# A nanobody against a Spongiibacteraceae dehydrogenase

The target is a dehydrogenase from Spongiibacteraceae, possibly a single domain of it: MQSRNEYFYQLFSELQKQCKDKVAGHLGHSEESNEQLLNDLDTLLKQFGQKTDYVDLGGDILQRIISHYPDITPLMHRDLLWFCGGQCLHYLGDEELERYQLIEERYFQAEAANYREIRAQAFGMH

The starting nanobody, numbered sequentially along its chain: QVQLQESGGGLVQPGGSLRLSCAASGTIFSLLVLGWYRQAPGKERELVASIGRRGRAYYAESVEGRFTISRDNVKNTLYLQMNSLKPEDTAMYYCRDIQSQSWGQGTQVTVSS

This is the structural model for those sequences.
């Protein structure tokens, strides 16, 4: 069983690993910018699932990556844009949004469902 | 945080019509993926209709042809037009932002002679 929160926590954890790997020695960014990015990701993961504004922080992180880290952007899982919502939804196409809507509707009905399996089915239905 | 408030419920005779409204604030409405859900006494909450940000709608089989979901991105309002109402449509109706899983407080619809 993988809950919705566990699924997205794992995706952010994978993003954190990618950021740590890519910012070391990166010529296009200041060390201060890289430290802020990594500190914010650490804060997000520590606050994940709590009654804080961690989702807003997540959205800020994703937009910062898109704007300033083009080498990391392709490694960022697009599901994170759905999770953070708000301005991040601008980056998603209508077909993607239909699939995410289907995932959430199925997850709501299924109770105790595996979010990863529902997501795989929705995007693999070709 | 998105905030949702439903209105427009009431008592109506079988065959009658109602229009539900859901006002949304606290986010960019035009980006939302929205739905109407309902819960009858003693039953699970169920999807009635949903609408994407460009207006593509999906309906539960039990309401297709009778209900119309729509959105007004100028007024930041989601609508559910309910025609040909049946006693089986009696429920608390909820507006939902599907992305954030946020719910409104609900509006009661009762279909009774």
């Amino acid at each position: 069983m993988q809950s919705r929160n566990e699924y997205f926590y794992q995706l952010f954890s994978e993003l954190q690993k990618q950021c740590k790997d890519k910012v070391a020695g990166h010529l296009g960014h200041s060390e201060e910018s890289n430290e802020q990015l990594l500190n914010d990701l650490d804060t997000l993961l520590k606050q994940f699932g709590q009654k804080t504004d961690y989702v807003d922080l997540g959205g800020d992180i994703l937009q910062r990556i898109i704007s300033h880290y083009p080498d990391i952007t392709p490694l960022m899982h697009r599901d994170l844009l759905w999770f953070c919502g708000g301005q991040c939804l601008h980056y998603l196409g209508d077909e993607e949004l239909e699939r995410y809507q289907l995932i959430e509707e199925r997850y709501f009905q299924a109770e105790a469902a595996n979010y990863r399996e529902i997501r795989a089915q929705a995007f693999g239905m070709h | 945080q998105v905030q949702l408030q439903e209105s427009g419920g009431g008592l109506v005779q079988p065959g009658g019509s109602l229009r539900l409204s859901c006002a949304a604030s606290g986010t960019i409405f035009s980006l939302l993926v929205l739905g109407w859900y309902r819960q009858a006494p003693g039953k699970e909450r169920e999807l009635v209709a949903s609408i994407g940000r460009r207006g593509r709608a999906y309906y539960a089989e039990s309401v297709e042809g009778r209900f119309t979901i729509s959105r007004d991105n100028v007024k930041n309002t989601l609508y559910l037009q309910m025609n040909s109402l049946k006693p089986e449509d009696t429920a608390m109706y909820y507006c939902r932002d599907i992305q954030s899983q946020s719910w409104g407080q609900g509006t009661q619809v009762t279909v009774s002679s």

All structures and effects on binding here are computed rather than measured, and may be mistaken.

## CDR2 and the acidic surface

Trial 1, Ser50Ile+Arg53Lys, gives a poorer predicted binder than the starting design, which remains the reference, or best design so far. In the reference, binder Ser50 hydrogen-bonds to target Gln101 and Glu105. Binder Arg53 hydrogen-bonds to the target backbone at Leu89 and Leu92, forms a salt bridge with Asp94 and rests against Leu97. The variant cannot be placed reliably on the target, and this trial alone cannot tell which swap is responsible.

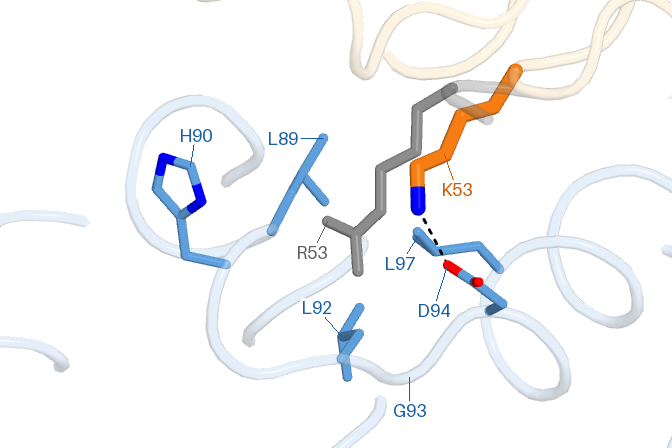
Arg53Lys, with the old side chain gray, the new one orange, and target residues including Leu89, Leu92, Asp94 and Leu97 blue. Only one of the repeated predictions is pictured each time, with dashes for its possible hydrogen bonds; a bond that most other predictions lack is treated as absent in the text.

Trial 2 makes the swap Arg56His, and predicted binding is unchanged. The arginine lies against target Glu98 and pairs with its charge, whereas the shorter, mostly neutral histidine finds no lasting partner. Binder Leu31 also loses contact with target Leu89. The salt bridge appears dispensable, and the reference stands.

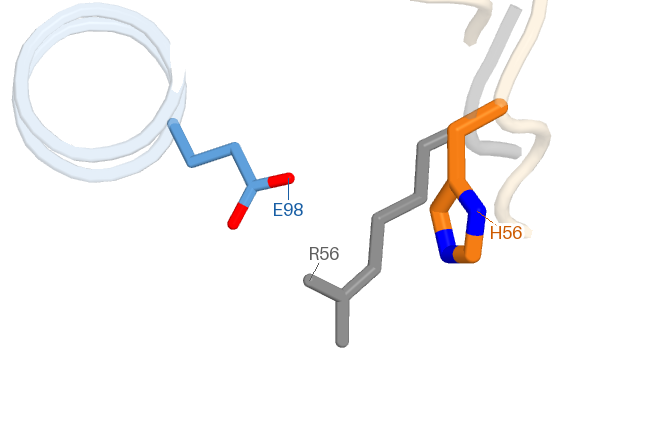
Arg56His beside target Glu98.

In trial 3, Arg54Leu is computed to be neutral and is not kept. Leucine preserves the packing against target Asp94 but cannot form arginine's salt bridge. That charge pair may add little because binder Arg53 already engages the same aspartate.

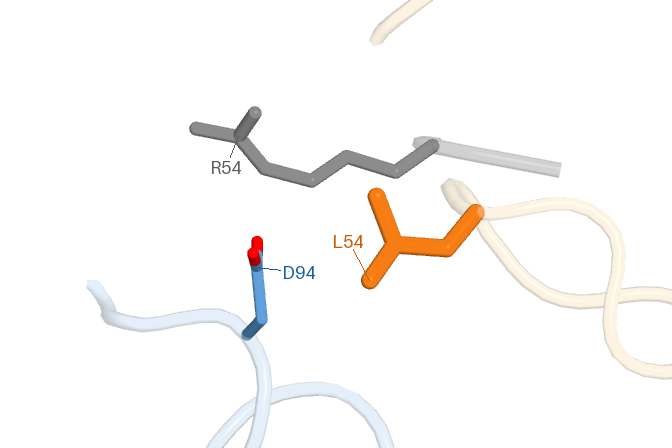
Arg54Leu beside target Asp94.

Trial 4 tests Arg53Lys alone, which leaves predicted binding about the same. Lysine retains the positive charge and the contact with target Leu97, but loses the backbone hydrogen bonds and the salt bridge. This points to Ser50Ile, alone or combined with the lysine, as the likely problem in trial 1. The reference keeps Arg53.

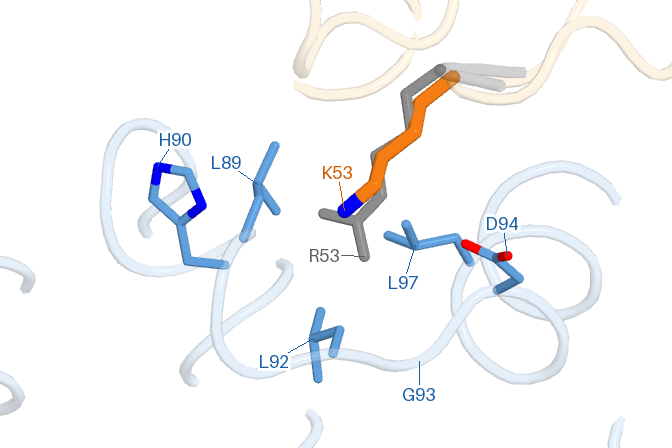
Arg53Lys among target Leu89, Leu92, Asp94 and Leu97.

## CDR3 and CDR1 around the target's glycine loop

Trial 5 introduces Gln99Val in CDR3, and predicted binding is reduced. Binder Gln99 hydrogen-bonds to the backbone of target Trp82 and Phe83, fits against Trp82 and Gly85, and bonds through its own backbone to target Arg4. With valine, no dependable binding arrangement emerges. A short, branched hydrocarbon presumably cannot replace an amide that reaches the target's main chain, and Gln99 stays.

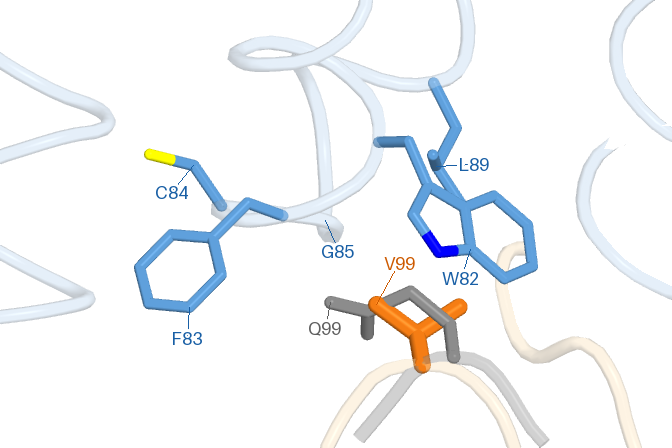
Gln99Val near target Trp82, Phe83, Gly85 and Leu89.

Trial 6, Leu31Ile+Arg54Gly, is level with the reference by the score and is set aside. In CDR1, Leu31 contacts target Leu89 and His90, while isoleucine contacts Gly86 and Leu89, conserving the hydrophobic pairing. Glycine at binder position 54 only grazes target Asp94, again suggesting that this arginine is optional.

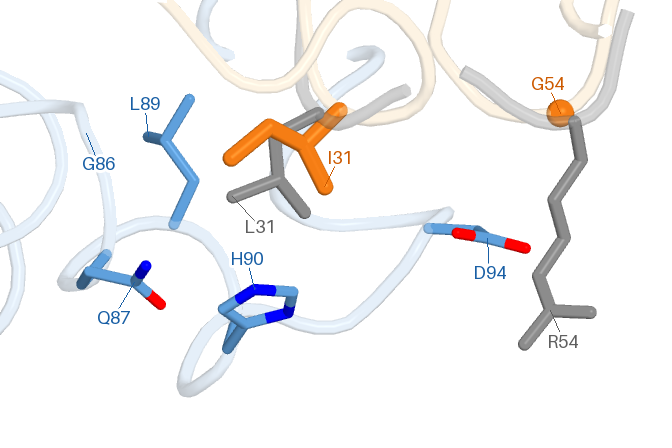
Leu31Ile+Arg54Gly with target Gly86, Leu89, His90 and Asp94.

With Ile28Lys in trial 7, predicted binding holds steady. The CDR1 isoleucine leans on target Gln87, but lysine makes no persistent contact, and binder Leu31 loses its packing against target Leu89. These contacts seem to contribute little, and the reference stands.

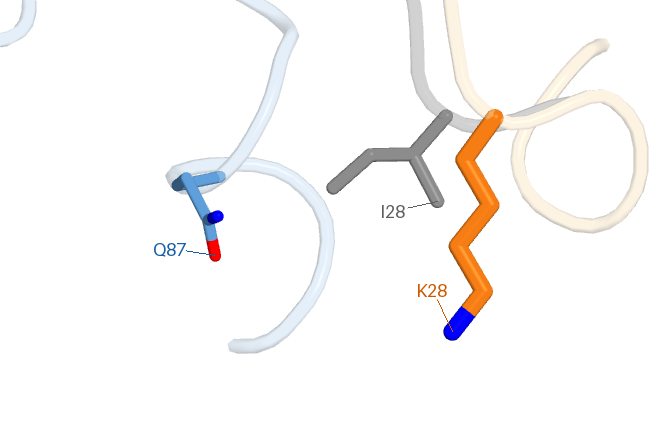
Ile28Lys beside target Gln87.

## The base of CDR2

Trial 8, Ile51Arg, yields an equivalent predicted binder and is not retained. Both side chains merely brush target Gln101, which may be why so different a residue is tolerated. Elsewhere, binder Arg96 replaces binder Arg45 against target Phe108.

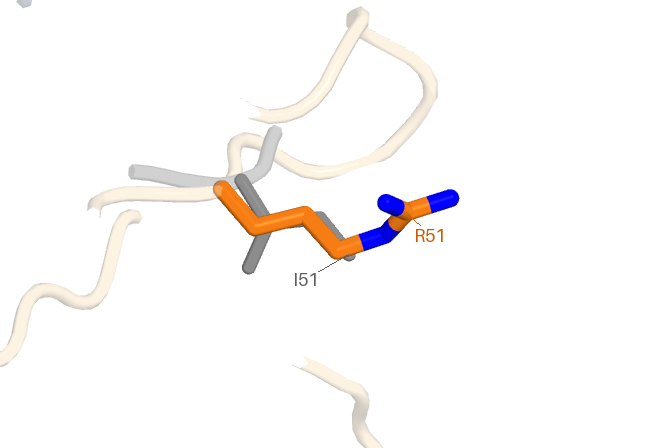
Ile51Arg, with no target residue close enough to be drawn.

In trial 9, Ser50His leaves predicted binding unchanged. Histidine gives up serine's hydrogen bonds to target Gln101 and Glu105 and hardly meets the former, while binder Tyr37 gains a possibly compensating bond to that glutamate. Serine stays but is evidently replaceable. The difficulty in trial 1 may therefore lie in putting a branched, nonpolar side chain against this polar patch.

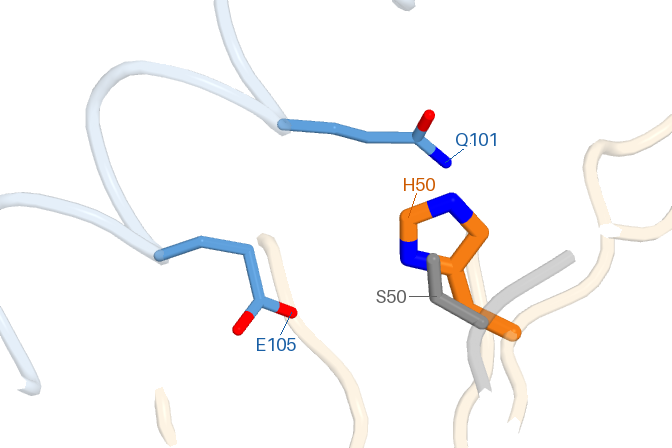
Ser50His near target Gln101 and Glu105.

## CDR3 near target Arg4

Trial 10, Ile98Leu+Gln99Asp, is computed to be strongly unfavorable and is discarded. In the reference, binder Ile98 sits against target Gln101 and Glu104, next to the hydrogen bonds of binder Gln99. The variant's placement is too uncertain to assign contacts. Aspartate is shorter than glutamine and lacks its hydrogen-bond donor, which makes it a suspect, although the pair does not separate the two swaps.

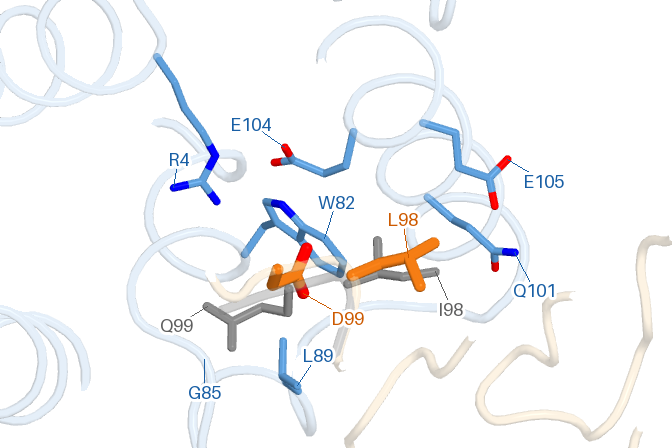
Ile98Leu+Gln99Asp laid onto the earlier design's pose, with target Arg4, Trp82, Gly85, Gln101 and Glu104.

Trial 11 swaps binder Gln101Asp, with no appreciable change in predicted binding. The glutamine lies against target Arg4. Aspartate, despite its complementary charge, makes no stable contact, and binder Gln99 loses its backbone bond to that arginine. A nearby opposite charge does not guarantee a salt bridge, and the glutamine stays.

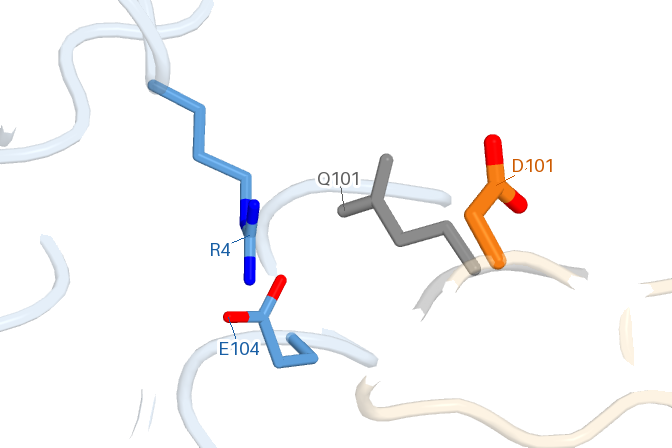
Binder Gln101Asp near target Arg4 and Glu104.

## The edges of CDR2 and CDR1

Trial 12, Tyr58Pro, gives a better predicted binder, which becomes the reference. The CDR2 tyrosine only skims target Glu98 and Gln101, and proline is just as lightly engaged with target Gln101 and Glu105, so these contacts do not explain the gain. Proline restricts the backbone and may favor a suitable loop shape.

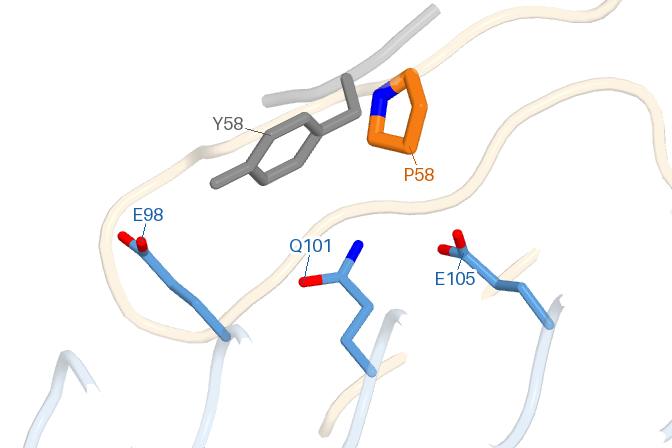
Tyr58Pro near target Glu98, Gln101 and Glu105.

Trial 13 adds Ile28Ser+Arg56His, and predicted binding is improved, so both swaps carry forward. Binder Ile28 by now scarcely reaches target Gln87 and His90, whereas the small, polar serine hydrogen-bonds to Gln87. At binder position 56, histidine keeps arginine's packing against target Glu98 but lacks its backbone hydrogen bond to target Gln101. Arg56His is neutral in trial 2, but that design lacks Pro58, so neither swap can take sole credit.

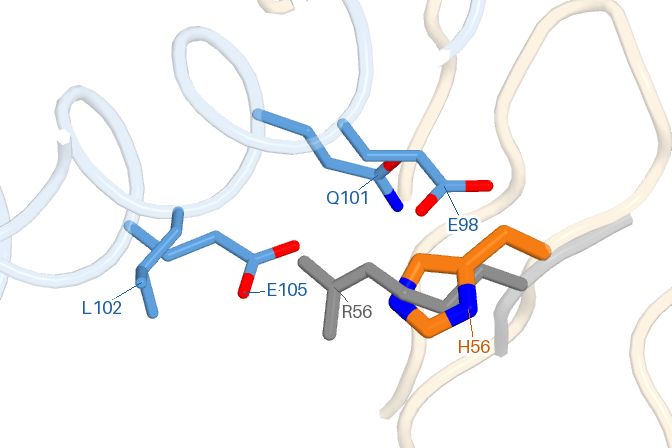
Arg56His with target Glu98, Gln101, Leu102 and Glu105.

## CDR3 and CDR2 along the target helix

In trial 14, Ile98Leu is superior by the score and joins the reference. Isoleucine at this stage contacts only target Glu104, while leucine spans target Gln101 and Glu104. Binder Arg96 also settles against target Phe108, though binder Ser28 loses its bond to target Gln87. Branching farther from the backbone plausibly improves the fit. The result also strengthens the case against Gln99Asp in trial 10.

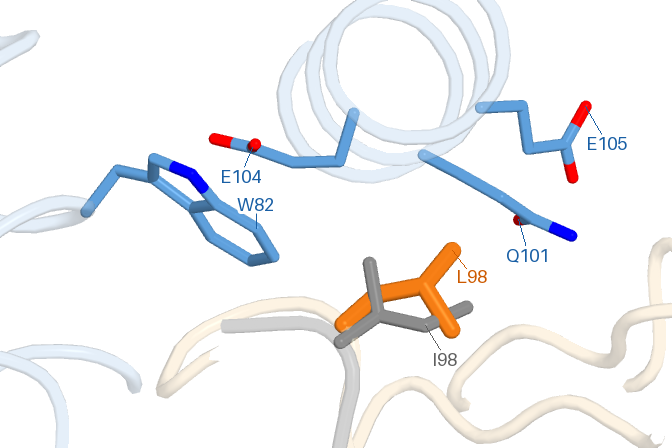
Ile98Leu among target Trp82, Gln101, Glu104 and Glu105.

Trial 15 makes the CDR3 swaps Leu98Tyr+Gln101Trp, and predicted binding is greatly reduced. Tyrosine keeps leucine's partners, adds target Trp82 and Glu105, and hydrogen-bonds to the latter. Tryptophan keeps target Arg4, adds Tyr107 and Phe108, and hydrogen-bonds to Glu104. Binder Arg96 loses target Phe108, but the contacts otherwise offer no explanation. The bulky rings may crowd the interface or shield acidic groups from water, and neither is kept.

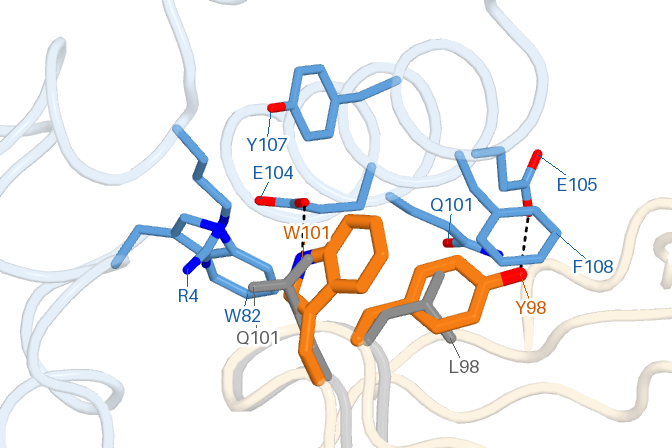
Binder Leu98Tyr+Gln101Trp with target Arg4, Trp82, Glu104, Glu105, Tyr107 and Phe108.

Trial 16, Arg96Trp, is inferior by the score and is dropped. Both CDR3 side chains lie against target Phe108, and binder Gln101 gains a hydrogen bond to target Glu104, so no lost contact accounts for the result. Arginine's flexibility and positive charge may better suit an aromatic ring on an acidic helix.

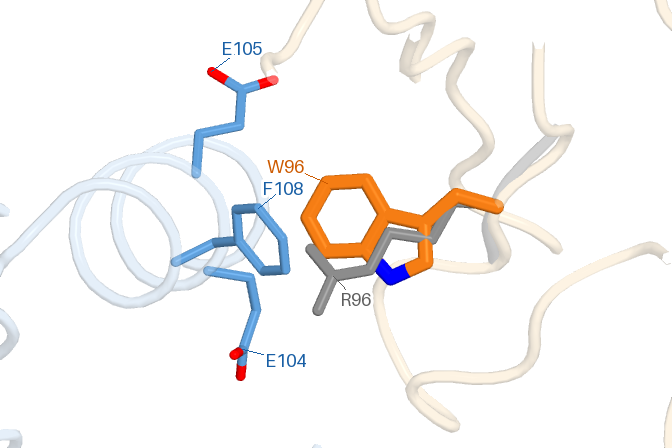
Arg96Trp near target Glu104, Glu105 and Phe108.

In trial 17, Arg53Phe is computed to be unfavorable, and the reference stands. Phenylalanine retains target Leu97 but loses the bonds to the target backbone and Asp94. Binder Leu31 also parts from target Leu89, while binder Gln101 gains a bond to target Glu104. Lysine gives up the same arginine bonds without penalty in trial 4, on an earlier reference, so the likelier cause is the missing charge or the rigid ring.

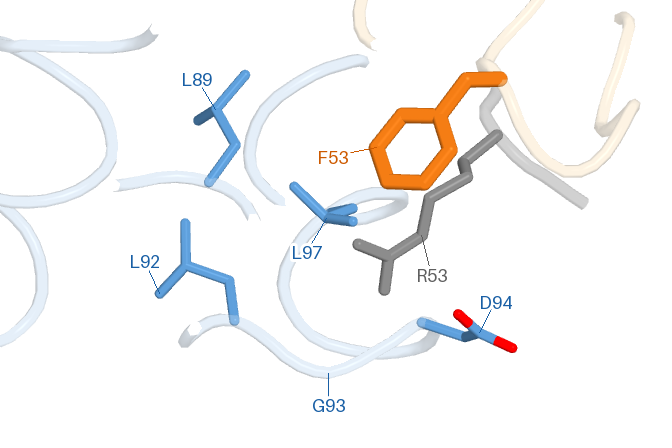
Arg53Phe among target Leu89, Leu92, Asp94 and Leu97.

## The whole interface

The best design comes from trial 14 and carries Ile28Ser+Arg56His+Tyr58Pro+Ile98Leu. It is a far better predicted binder than the starting nanobody, and its interface is modelled with confidence.

Its sequence is: QVQLQESGGGLVQPGGSLRLSCAASGTSFSLLVLGWYRQAPGKERELVASIGRRGHAPYAESVEGRFTISRDNVKNTLYLQMNSLKPEDTAMYYCRDLQSQSWGQGTQVTVSS

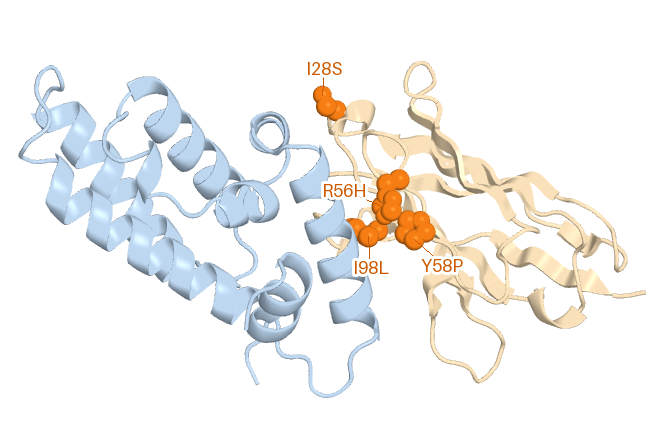
The final complex, with the target pale blue, the binder pale orange and the side chains that differ from the start as orange spheres.

The predictions favor a binder with glutamine at 99 to reach the target backbone, leucine at 98 against the helix, and a flexible, positive side chain at 53. Arginine is preferred to tryptophan at 96, and position 50 accepts polar serine or histidine. Proline at 58 is favored, as is the pairing of Ser28 with His56 on that background.

Around these positions, binder Tyr37, Arg45 and Trp103 join Arg96 in covering target Phe108, while binder Leu31, Val33 and Leu47 add hydrophobic packing, though most of these go untested. The salt bridges from binder positions 54 and 56 appear optional. The predictions argue against shortening binder Gln99, placing aromatic rings at 53 or 96, enlarging 98 and 101 together, and probably putting a branched hydrophobic residue at 50.